# Mutating a minibinder against a clostridial sigma-70 factor

The target is an RNA polymerase sigma-70 factor from Clostridia, or possibly one domain of it: MIAMYMSFIDSEDDREKFEIIYHEYRKRMVSVAYSILHNSEDAEDAVHETFIRIAKNMKAIDDPRSKKTSAYVITAAKNNAINLFNKNKRACEHIFTGDIGNLTDERFFEKMSLTESYKEIVNAVELLNETYRDVMYYHFVCDMKIKDIADLLGEKPSAVQQKLIRGKKKLLEILDDDLRD

The starting design is a helical minibinder of 92 residues: GREERLIEMYLRLAEMKEKQIRDLRRLIENLDEEDAEAAREFVEELEEAFAALKEKLRNATPENFEAVVREARDLFTRFFIKFNALMNRLAQ

A model of the two together, with the target as the first chain:
């Protein structure tokens, strides 16, 4: 594996630096990627892509052991994990995409990432109107897929998707009191 | 009916959470001591809790159905809160 990354590196000095980076940071990079992706295989994929990008940009690295390099490498892993997360989400949603929800989805993910108390999120879901409460709970708290929620409730997947779009908007209103959608 | 579908759904979701816990257990070796301790504590608590919930779901009766569902919701809520708090800790 490391030999494949070395093929992108022209100078022997940079290869030595990369070897240090790989062994010093690989485990932390996997941890951070997993914390975003919640999937070990996806976390490894994100870290792999990160090492390819680092190998192609060794000029950005002076001291492989510095705090500056540590921050650069960990941030790159985090950013690639976020990109993979968003890619996976689009693949799951492409059948039901295109409604009123695109801008709301961006604000929703931003607010969820800024909310430090997950108990606050659950409490806010419980305050939702009954129309949205169970769908939002099953989807966000229980990680149920839209199709499974639809089967459980005897509804079409498109109807569940619409409830999620509107429920996200209502949840943001509860969490912020200052929502524009 | 709907009650049987809800039981089967919670059983399937519990198995999914057990897989997430197993994945996290493998990740513990990659964590520093403090994060490893927090993750280990989470894994031990929640793995036992989901195993117990699955047993109650399999043995649910019409008489205790609502109590079992309430226990399921409480456990999934507890998982959501603790898992995401742990993930935020790991992202720092």
């Amino acid at each position: 594996m490391i030999a494949m990354y070395m093929s992108f590196i022209d100078s022997e000095d940079d290869r030595e630096k990369f070897e240090i980076i790989y062994h010093e940071y690989r485990k932390r990079m996997v941890s951070v990627a997993y914390s975003i992706l919640h999937n070990s295989e996806d976390a490894e994929d994100a870290v792999h892509e990160t090492f390819i990008r680092i190998a192609k940009n060794m000029k950005a690295i002076d001291d492989p052991r510095s705090k500056k390099t540590s921050a650069y490498v960990i941030t790159a892993a985090k950013n690639n994990a976020i990109n993979l997360f968003n890619k996976n989400k689009r693949a799951c949603e492409h059948i039901f995409t295109g409604d009123i929800g695109n801008l709301t989805d961006e604000r929703f993910f931003e607010k969820m990432s800024l909310t430090e108390s997950y108990k606050e999120i659950v409490n806010a879901v419980e305050l939702l109107n009954e129309t949205y409460r169970d769908v939002m709970y099953y989807h966000f708290v229980c990680d149920m897929k839209i199709k499974d929620i639809a089967d459980l409730l005897g509804e079409k997947p498109s109807a569940v998707q619409q409830k999620l779009i509107r429920g996200k908007k209502k949840l943001l209103e509860i969490l912020d009191d200052d929502l524009r959608d | 009916g709907r009650e049987e579908r809800l039981i089967e759904m919670y059983l399937r979701l519990a198995e999914m959470k057990e897989k997430q816990i197993r994945d996290l257990r493998r990740l513990i070796e990659n964590l520093d001591e403090e994060d490893a301790e927090a993750a280990r504590e989470f894994v031990e608590e929640l793995e036992e809790a989901f195993a117990a919930l699955k047993e109650k779901l399999r043995n649910a009766t019409p008489e205790n159905f609502e109590a079992v569902v309430r226990e399921a919701r409480d456990l999934f809520t507890r998982f959501f809160i603790k898992f995401n708090a742990l993930m935020n800790r790991l992202a720092q």

The site is mostly helical and joins two stretches of the target, one around Tyr34 and His38 and the other running from Tyr118 and Val122 to Tyr138, Cys142 and Leu152. The binder lays its first and third helices across both. All structures and binding changes here come from a model that predicts and scores the interface, with nothing measured at the bench.

Each mutant is made from the best design so far, called the template, and compared with it. Mutations are always in the binder and carry forward only when the mutant beats the template.

## The third helix and the end of the first

What does Leu24→Thr + Ala85→Leu do to the starting design? The mutant is predicted to bind worse. Binder position 24 only grazes target Tyr34, whether it holds leucine or threonine. Leucine at 85 rests against target Tyr118, which alanine hardly reached, and binder Ile81 and Ala91 gain packing on target Val32 or Val122. These added contacts do not explain the decline. One possibility is that threonine, a poorer helix former than leucine, unsettles the binder's first helix.

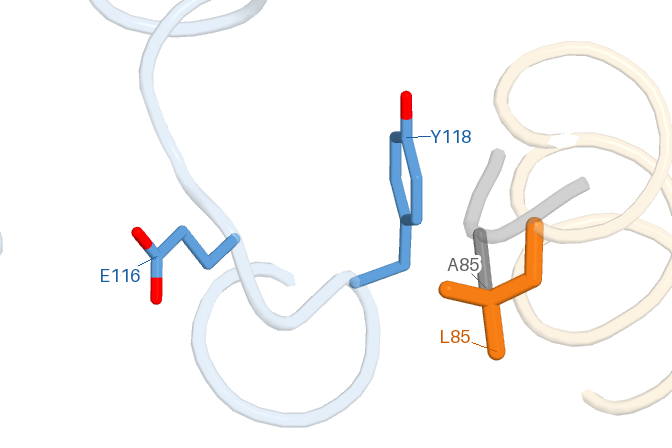
Ala85→Leu beside target Glu116 and Tyr118, with the old side chain in gray, the new one in orange and target residues in blue. Only one of the repeated predictions is pictured each time, with dashes for its possible hydrogen bonds; only those that persist from model to model count as bonds in the text.

How does Thr77→Val + Ala91→Gly fare? It is superior by the score and becomes the template. Valine has nearly the shape of threonine, with a methyl in place of the hydroxyl, so it stays against target Val122 while giving up a hydrogen bond to target Tyr137. Binder position 91 remains at the fringe. Elsewhere, binder Asp32 and Asp35 form salt bridges with target Arg28 and binder Ile81 reaches target Val122, although binder Arg73 loses its backbone hydrogen bond to target Tyr137. A nonpolar neighbor may suit the target's Val122 better, but neither mutation is tested alone.

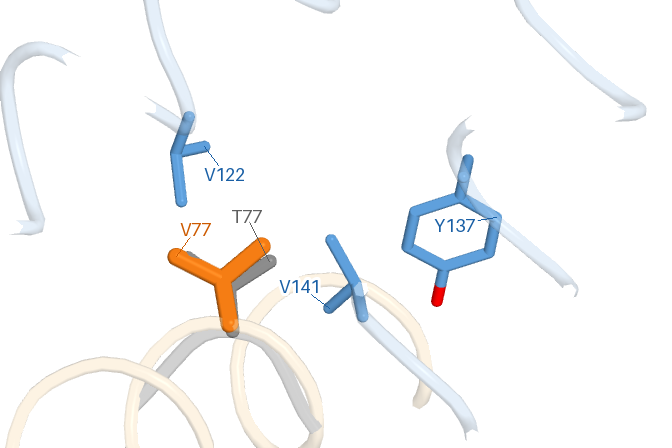
Thr77→Val with target Val122, Tyr137 and Val141.

What happens with Glu29→Pro, near the end of the first helix? Predicted affinity increases, and the proline joins the template. Both residues merely brush target Lys27, so the benefit is probably indirect. Binder Gln20 gains hydrogen bonds to target Tyr34 and the backbone of target His38, and binder Arg73 recovers its backbone bond to target Tyr137. Proline restricts the backbone, and here it may shape the helix end in a way that seats the rest better.

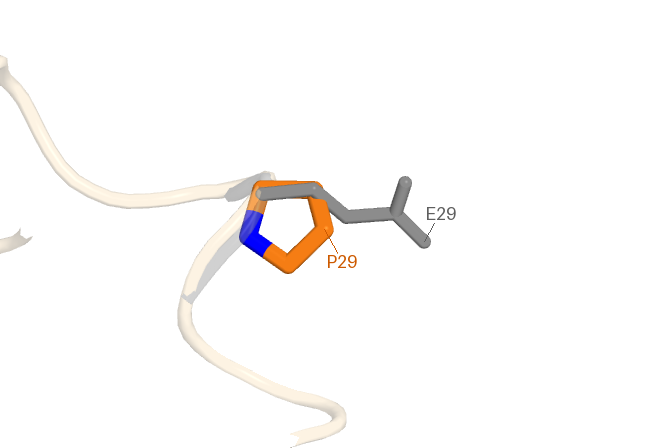
Glu29→Pro, with no target residue close enough to be drawn.

## Around target Tyr34 and Tyr118

What is the effect of Asp23→Val + Phe76→Tyr? The mutant is far less likely to bind, by the model, which cannot place it reliably on the target. In the template, binder Asp23 hydrogen-bonds to target Tyr34 and to both the side chain and backbone of target Ser40. Valine's side chain can make none of these bonds. That is a plausible cause, though tyrosine also adds a hydroxyl to the ring that lay against target Cys142.

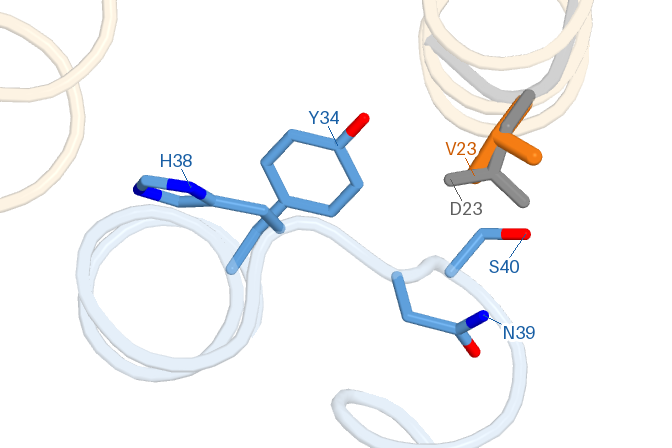
Asp23→Val laid onto the template's pose, near target Tyr34, His38, Asn39 and Ser40.

And Met87→Tyr on its own? This mutation is predicted to be very harmful. The methionine nestles against target Tyr34, Ser35 and His38, whereas tyrosine finds no lasting contact. Binder Gln20 and Asp23 also lose their hydrogen bonds to target Tyr34, and the bond from Gln20 to the target's His38 backbone goes too. A flexible side chain seems to fit where a broad, rigid ring disturbs the neighboring polar network.

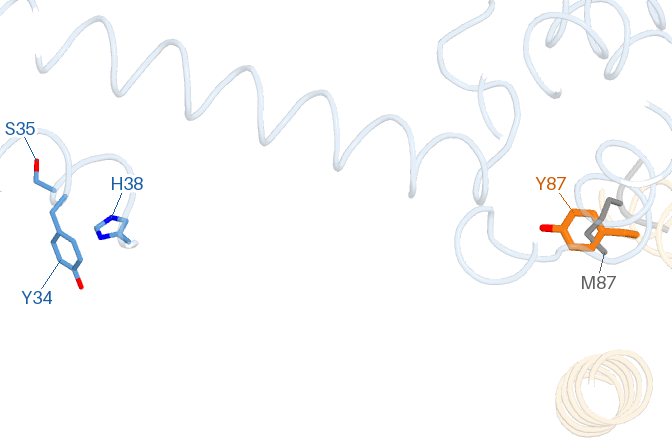
Met87→Tyr beside target Tyr34, Ser35 and His38.

Where does Met9→Ala + Phe80→Tyr + Asn88→Asp lead? The mutant is predicted to bind better, and all three mutations enter the template. Alanine at 9 still touches target Leu152 but gives up target Tyr138 and Met144. Binder Tyr10 now packs against and hydrogen-bonds to target Tyr138, perhaps using room left by the methionine, and binder Lys17 bonds to the backbone of target Cys142.

On the third helix, tyrosine at 80 keeps the ring's contacts with target Tyr118, Val122 and Val141 but loses those with Ile121 and Phe140. Aspartate at 88 preserves asparagine's packing and hydrogen bond with target Tyr118. The credit belongs to the three mutations as a set.

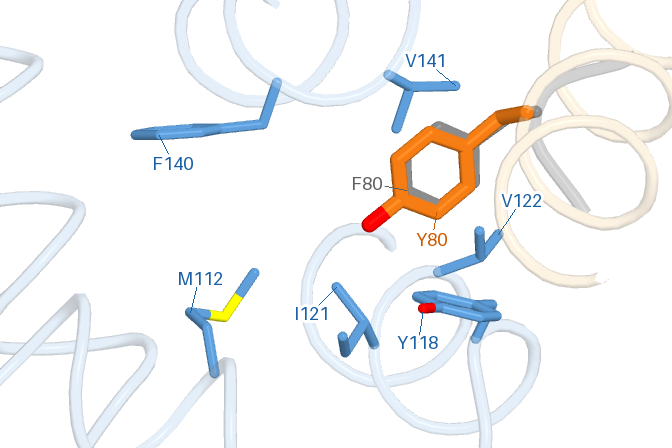
Phe80→Tyr among target Met112, Tyr118, Ile121, Val122, Phe140 and Val141.

## Along the two contact helices

How does Tyr10→Glu + Leu27→Phe compare with the template? It is inferior by the score. Glutamate retains the hydrogen bond to target Tyr138 but not the packing that the ring supplied. Phenylalanine keeps leucine's contacts with target Val30, Tyr34 and Ser40 and adds target Ser31, while binder Leu31 and Leu90 lose their packing on that serine. The larger side chain may simply displace its neighbors. New contacts from binder Leu13 to target Tyr138 and from binder Asp23 to target Ser40 evidently do not compensate.

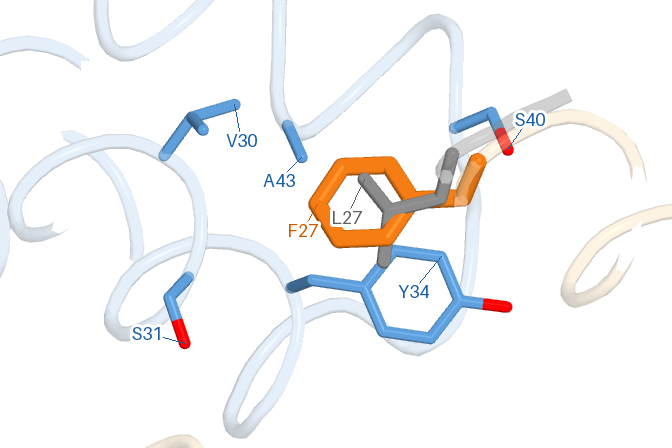
Leu27→Phe with target Val30, Ser31, Tyr34, Ser40 and Ala43.

What about Arg26→Pro + Gln92→Arg? Predicted affinity decreases sharply, and no trustworthy arrangement of the complex emerges. Binder Arg26 only skimmed target Ser40, while binder Gln92 made a backbone hydrogen bond to target Arg28. Position 26 lies deeper in the first helix than position 29, so proline is more likely to break the helix there. Arginine at the binder's tip could also repel the target's Arg28.

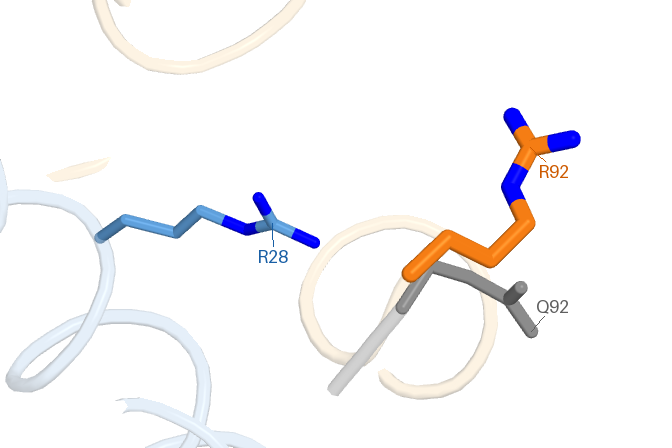
Gln92→Arg beside target Arg28.

Does Tyr10→Val + Phe83→His change the picture? The pair is predicted to be harmful, and the binder shifts on the target. Histidine still lies against target His38, as phenylalanine did, but valine loses tyrosine's hold on target Tyr138. Nearby, binder Leu6 and Ala9 leave target Leu152, and binder Lys17 loses its bond to target Cys142, although binder Asp35 gains one to target Ser31. This pattern suggests that binder Tyr10 helps anchor the early part of the first helix.

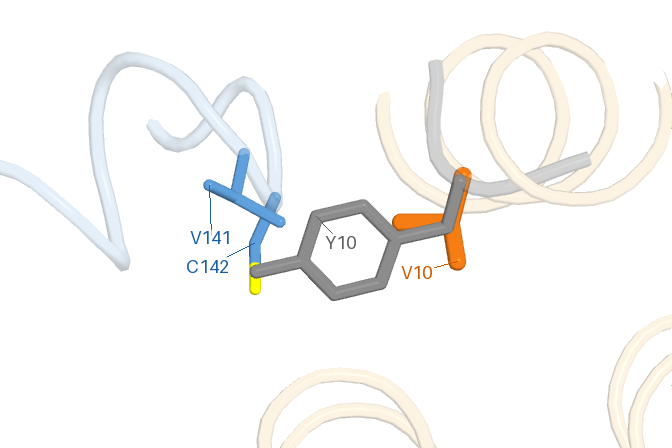
Tyr10→Val near target Val141 and Cys142, with the old binder laid onto the new pose.

What comes of Asp23→Arg + Val77→Tyr + Gln92→Trp? The mutant is predicted to bind far worse, with a placement too uncertain to read contacts from. Arginine puts a long, positive side chain where a short, negative one accepted hydrogen bonds from target Tyr34 and Ser40. Tyrosine may crowd the spot where valine met target Val122, and tryptophan adds bulk to the residue whose backbone bonded to target Arg28. Any of these could contribute.

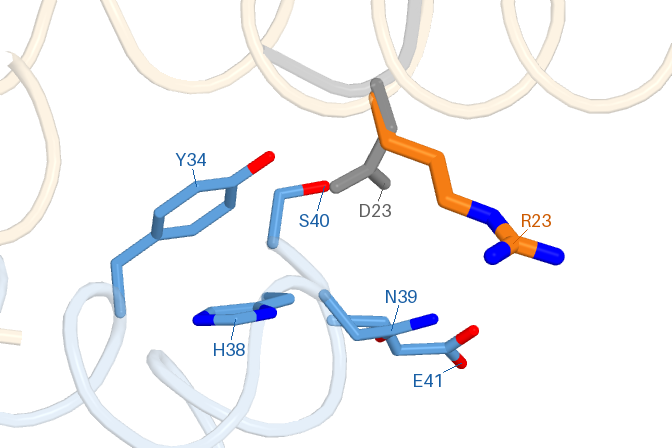
Asp23→Arg laid onto the template's pose, beside target Tyr34, His38, Asn39, Ser40 and Glu41.

How does the interface respond to Leu27→Ala + Met87→Leu? This mutant is far inferior by the score, and the model finds no dependable way to dock it. Binder Leu27 covered target Val30, Tyr34 and Ser40, while binder Met87 met target Tyr34, Ser35 and His38. Alanine is much smaller than leucine, and leucine is branched and has less reach than methionine. Together they may loosen the packing around target Tyr34, even though both positions stay nonpolar.

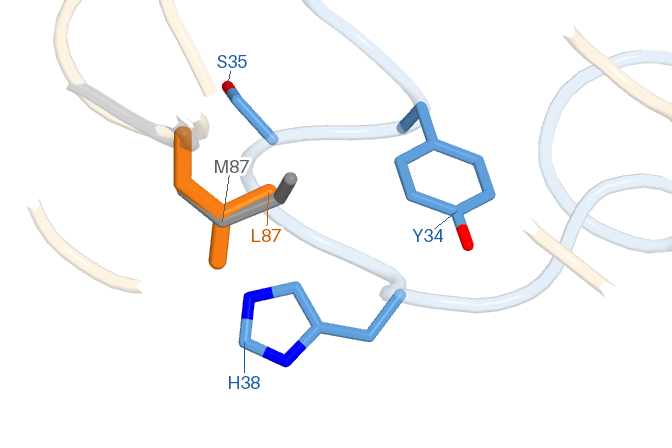
Met87→Leu laid onto the template's pose, with target Tyr34, Ser35 and His38.

What follows from Tyr10→Ala + Leu13→Arg + Gly91→Pro? Binding becomes much less likely, by the model, and the binder has no reliable position. Alanine removes the ring and hydroxyl that engaged target Tyr138. Arginine brings a charge to where leucine lay on target Cys142 and Met144. Glycine hardly met target Val32 and Ser35, but proline could distort the end of the third helix. The three effects cannot be separated.

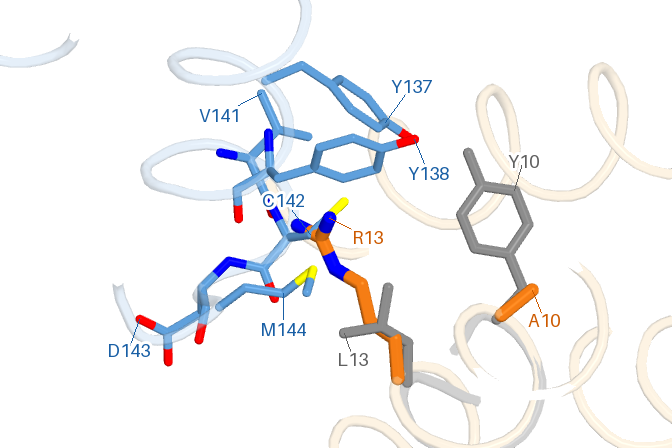
Leu13→Arg + Tyr10→Ala laid onto the template's pose, near target Tyr138, Cys142, Asp143 and Met144.

## The rim near target Arg26, then His38 and Asp134

How does Leu24→Ile + Asn30→Phe + Asn84→Val turn out? Predicted affinity decreases greatly, and the pose moves. Isoleucine stays against target Tyr34, without the backbone hydrogen bond seen with leucine. Binder Asn30 hydrogen-bonded to target Arg26 and Glu44 and rested on target Val30, all of which phenylalanine only brushes. Valine at 84 loses touch with target Tyr118.

Binder Tyr10 also parts from target Tyr138, and binder Tyr80 from target Val122, while binder Asp35 gains a bond to target Ser31. The charged rim probably prefers a polar partner, and the two new beta-branched residues may also sit poorly in their helices.

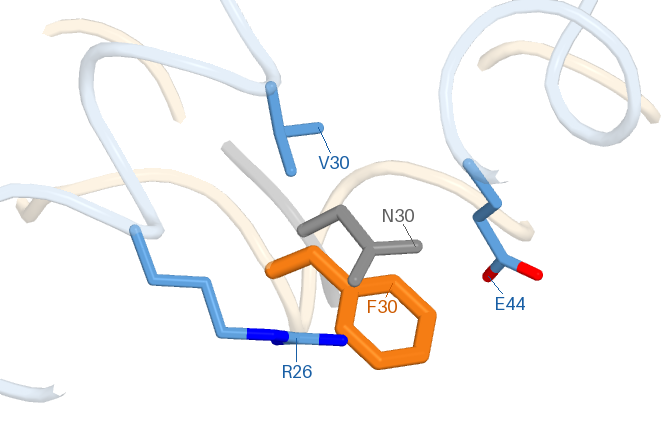
Asn30→Phe with target Arg26, Val30 and Glu44.

What does Asp32→Pro do in the loop after the first helix? It is predicted to be harmless, scoring about the same, so the template keeps its aspartate. In this template the aspartate only grazes target Lys27. Proline rests against target Lys27 and Arg28, and binder Asp35 gains a hydrogen bond to target Ser31. The loop appears to tolerate proline, but the extra contacts bring no clear advantage.

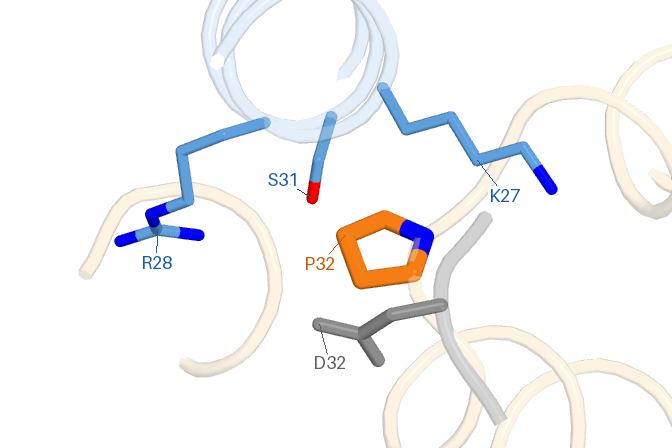
Asp32→Pro beside target Lys27, Arg28 and Ser31.

And what of Phe83→Asn? The mutant is predicted to bind worse. Phenylalanine lies against target His38, which the smaller asparagine scarcely reaches, and binder Gln20 loses its hydrogen bonds to target Tyr34 and His38. Because this mutation stands alone, it suggests that the ring both covers the histidine and supports the nearby polar contacts.

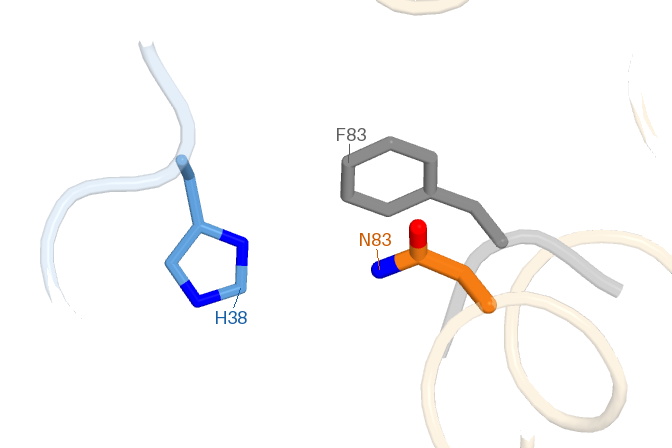
Phe83→Asn beside target His38.

What is the result of Arg73→Leu + Leu90→Asn? The pair is predicted to be very harmful, leaving the model unsure where the binder sits. Binder Arg73 formed a salt bridge with target Asp134 and hydrogen bonds with target Tyr137 and Tyr138, and leucine has neither its charge nor its polar tip. Binder Leu90 packed against target Ser31 and bonded to it through the backbone. Losing the arginine is a plausible cause, though asparagine may also weaken the packing and the helix at position 90.

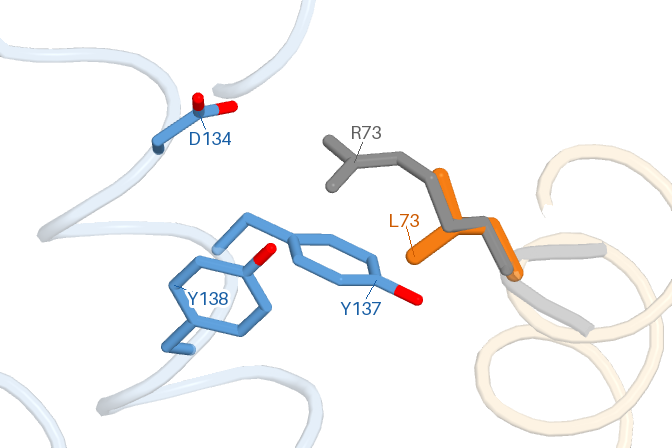
Arg73→Leu laid onto the template's pose, with target Asp134, Tyr137 and Tyr138.

## The whole interface

The best design carries Met9→Ala + Glu29→Pro + Thr77→Val + Phe80→Tyr + Asn88→Asp + Ala91→Gly. It is predicted to bind far better than the starting design, and its interface is modelled with confidence.

Its sequence is: GREERLIEAYLRLAEMKEKQIRDLRRLIPNLDEEDAEAAREFVEELEEAFAALKEKLRNATPENFEAVVREARDLFVRFYIKFNALMDRLGQ

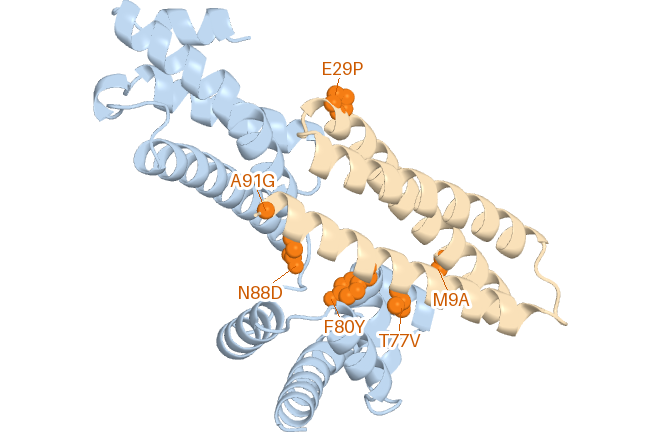
The final complex, with the target in pale blue, the binder in pale orange and side chains that differ from the start as orange spheres.

Around target Tyr34, His38 and Ser40, the predictions favor hydrogen-bonding side chains at binder Gln20 and Asp23, surrounded by well-fitted nonpolar ones: leucine at 27, phenylalanine at 83 and flexible methionine at 87. Single mutations support the choices at 83 and 87, while the others rest on contacts or combined mutations. At the rim, polar binder Asn30 suits target Arg26 and Glu44.

Across the rest of the site, the favored binder offers Tyr10 to target Tyr138, with a small residue beside it at position 9. It places nonpolar Leu13 and Phe76 against target Cys142, and positive Arg73 opposite target Asp134. Binder Val77, Tyr80 and Ile81 cover the patch around target Val122, and binder Asn84 and Asp88 meet target Tyr118.

The predictions argue against tyrosine at binder position 87 and asparagine at 83. Less directly, they also disfavor removing the ring at 10, replacing the polar groups at 23, 30 and 73, or putting a charge at 13. Proline is favored at 29 and tolerated in the following loop, but is best avoided deeper in the first helix.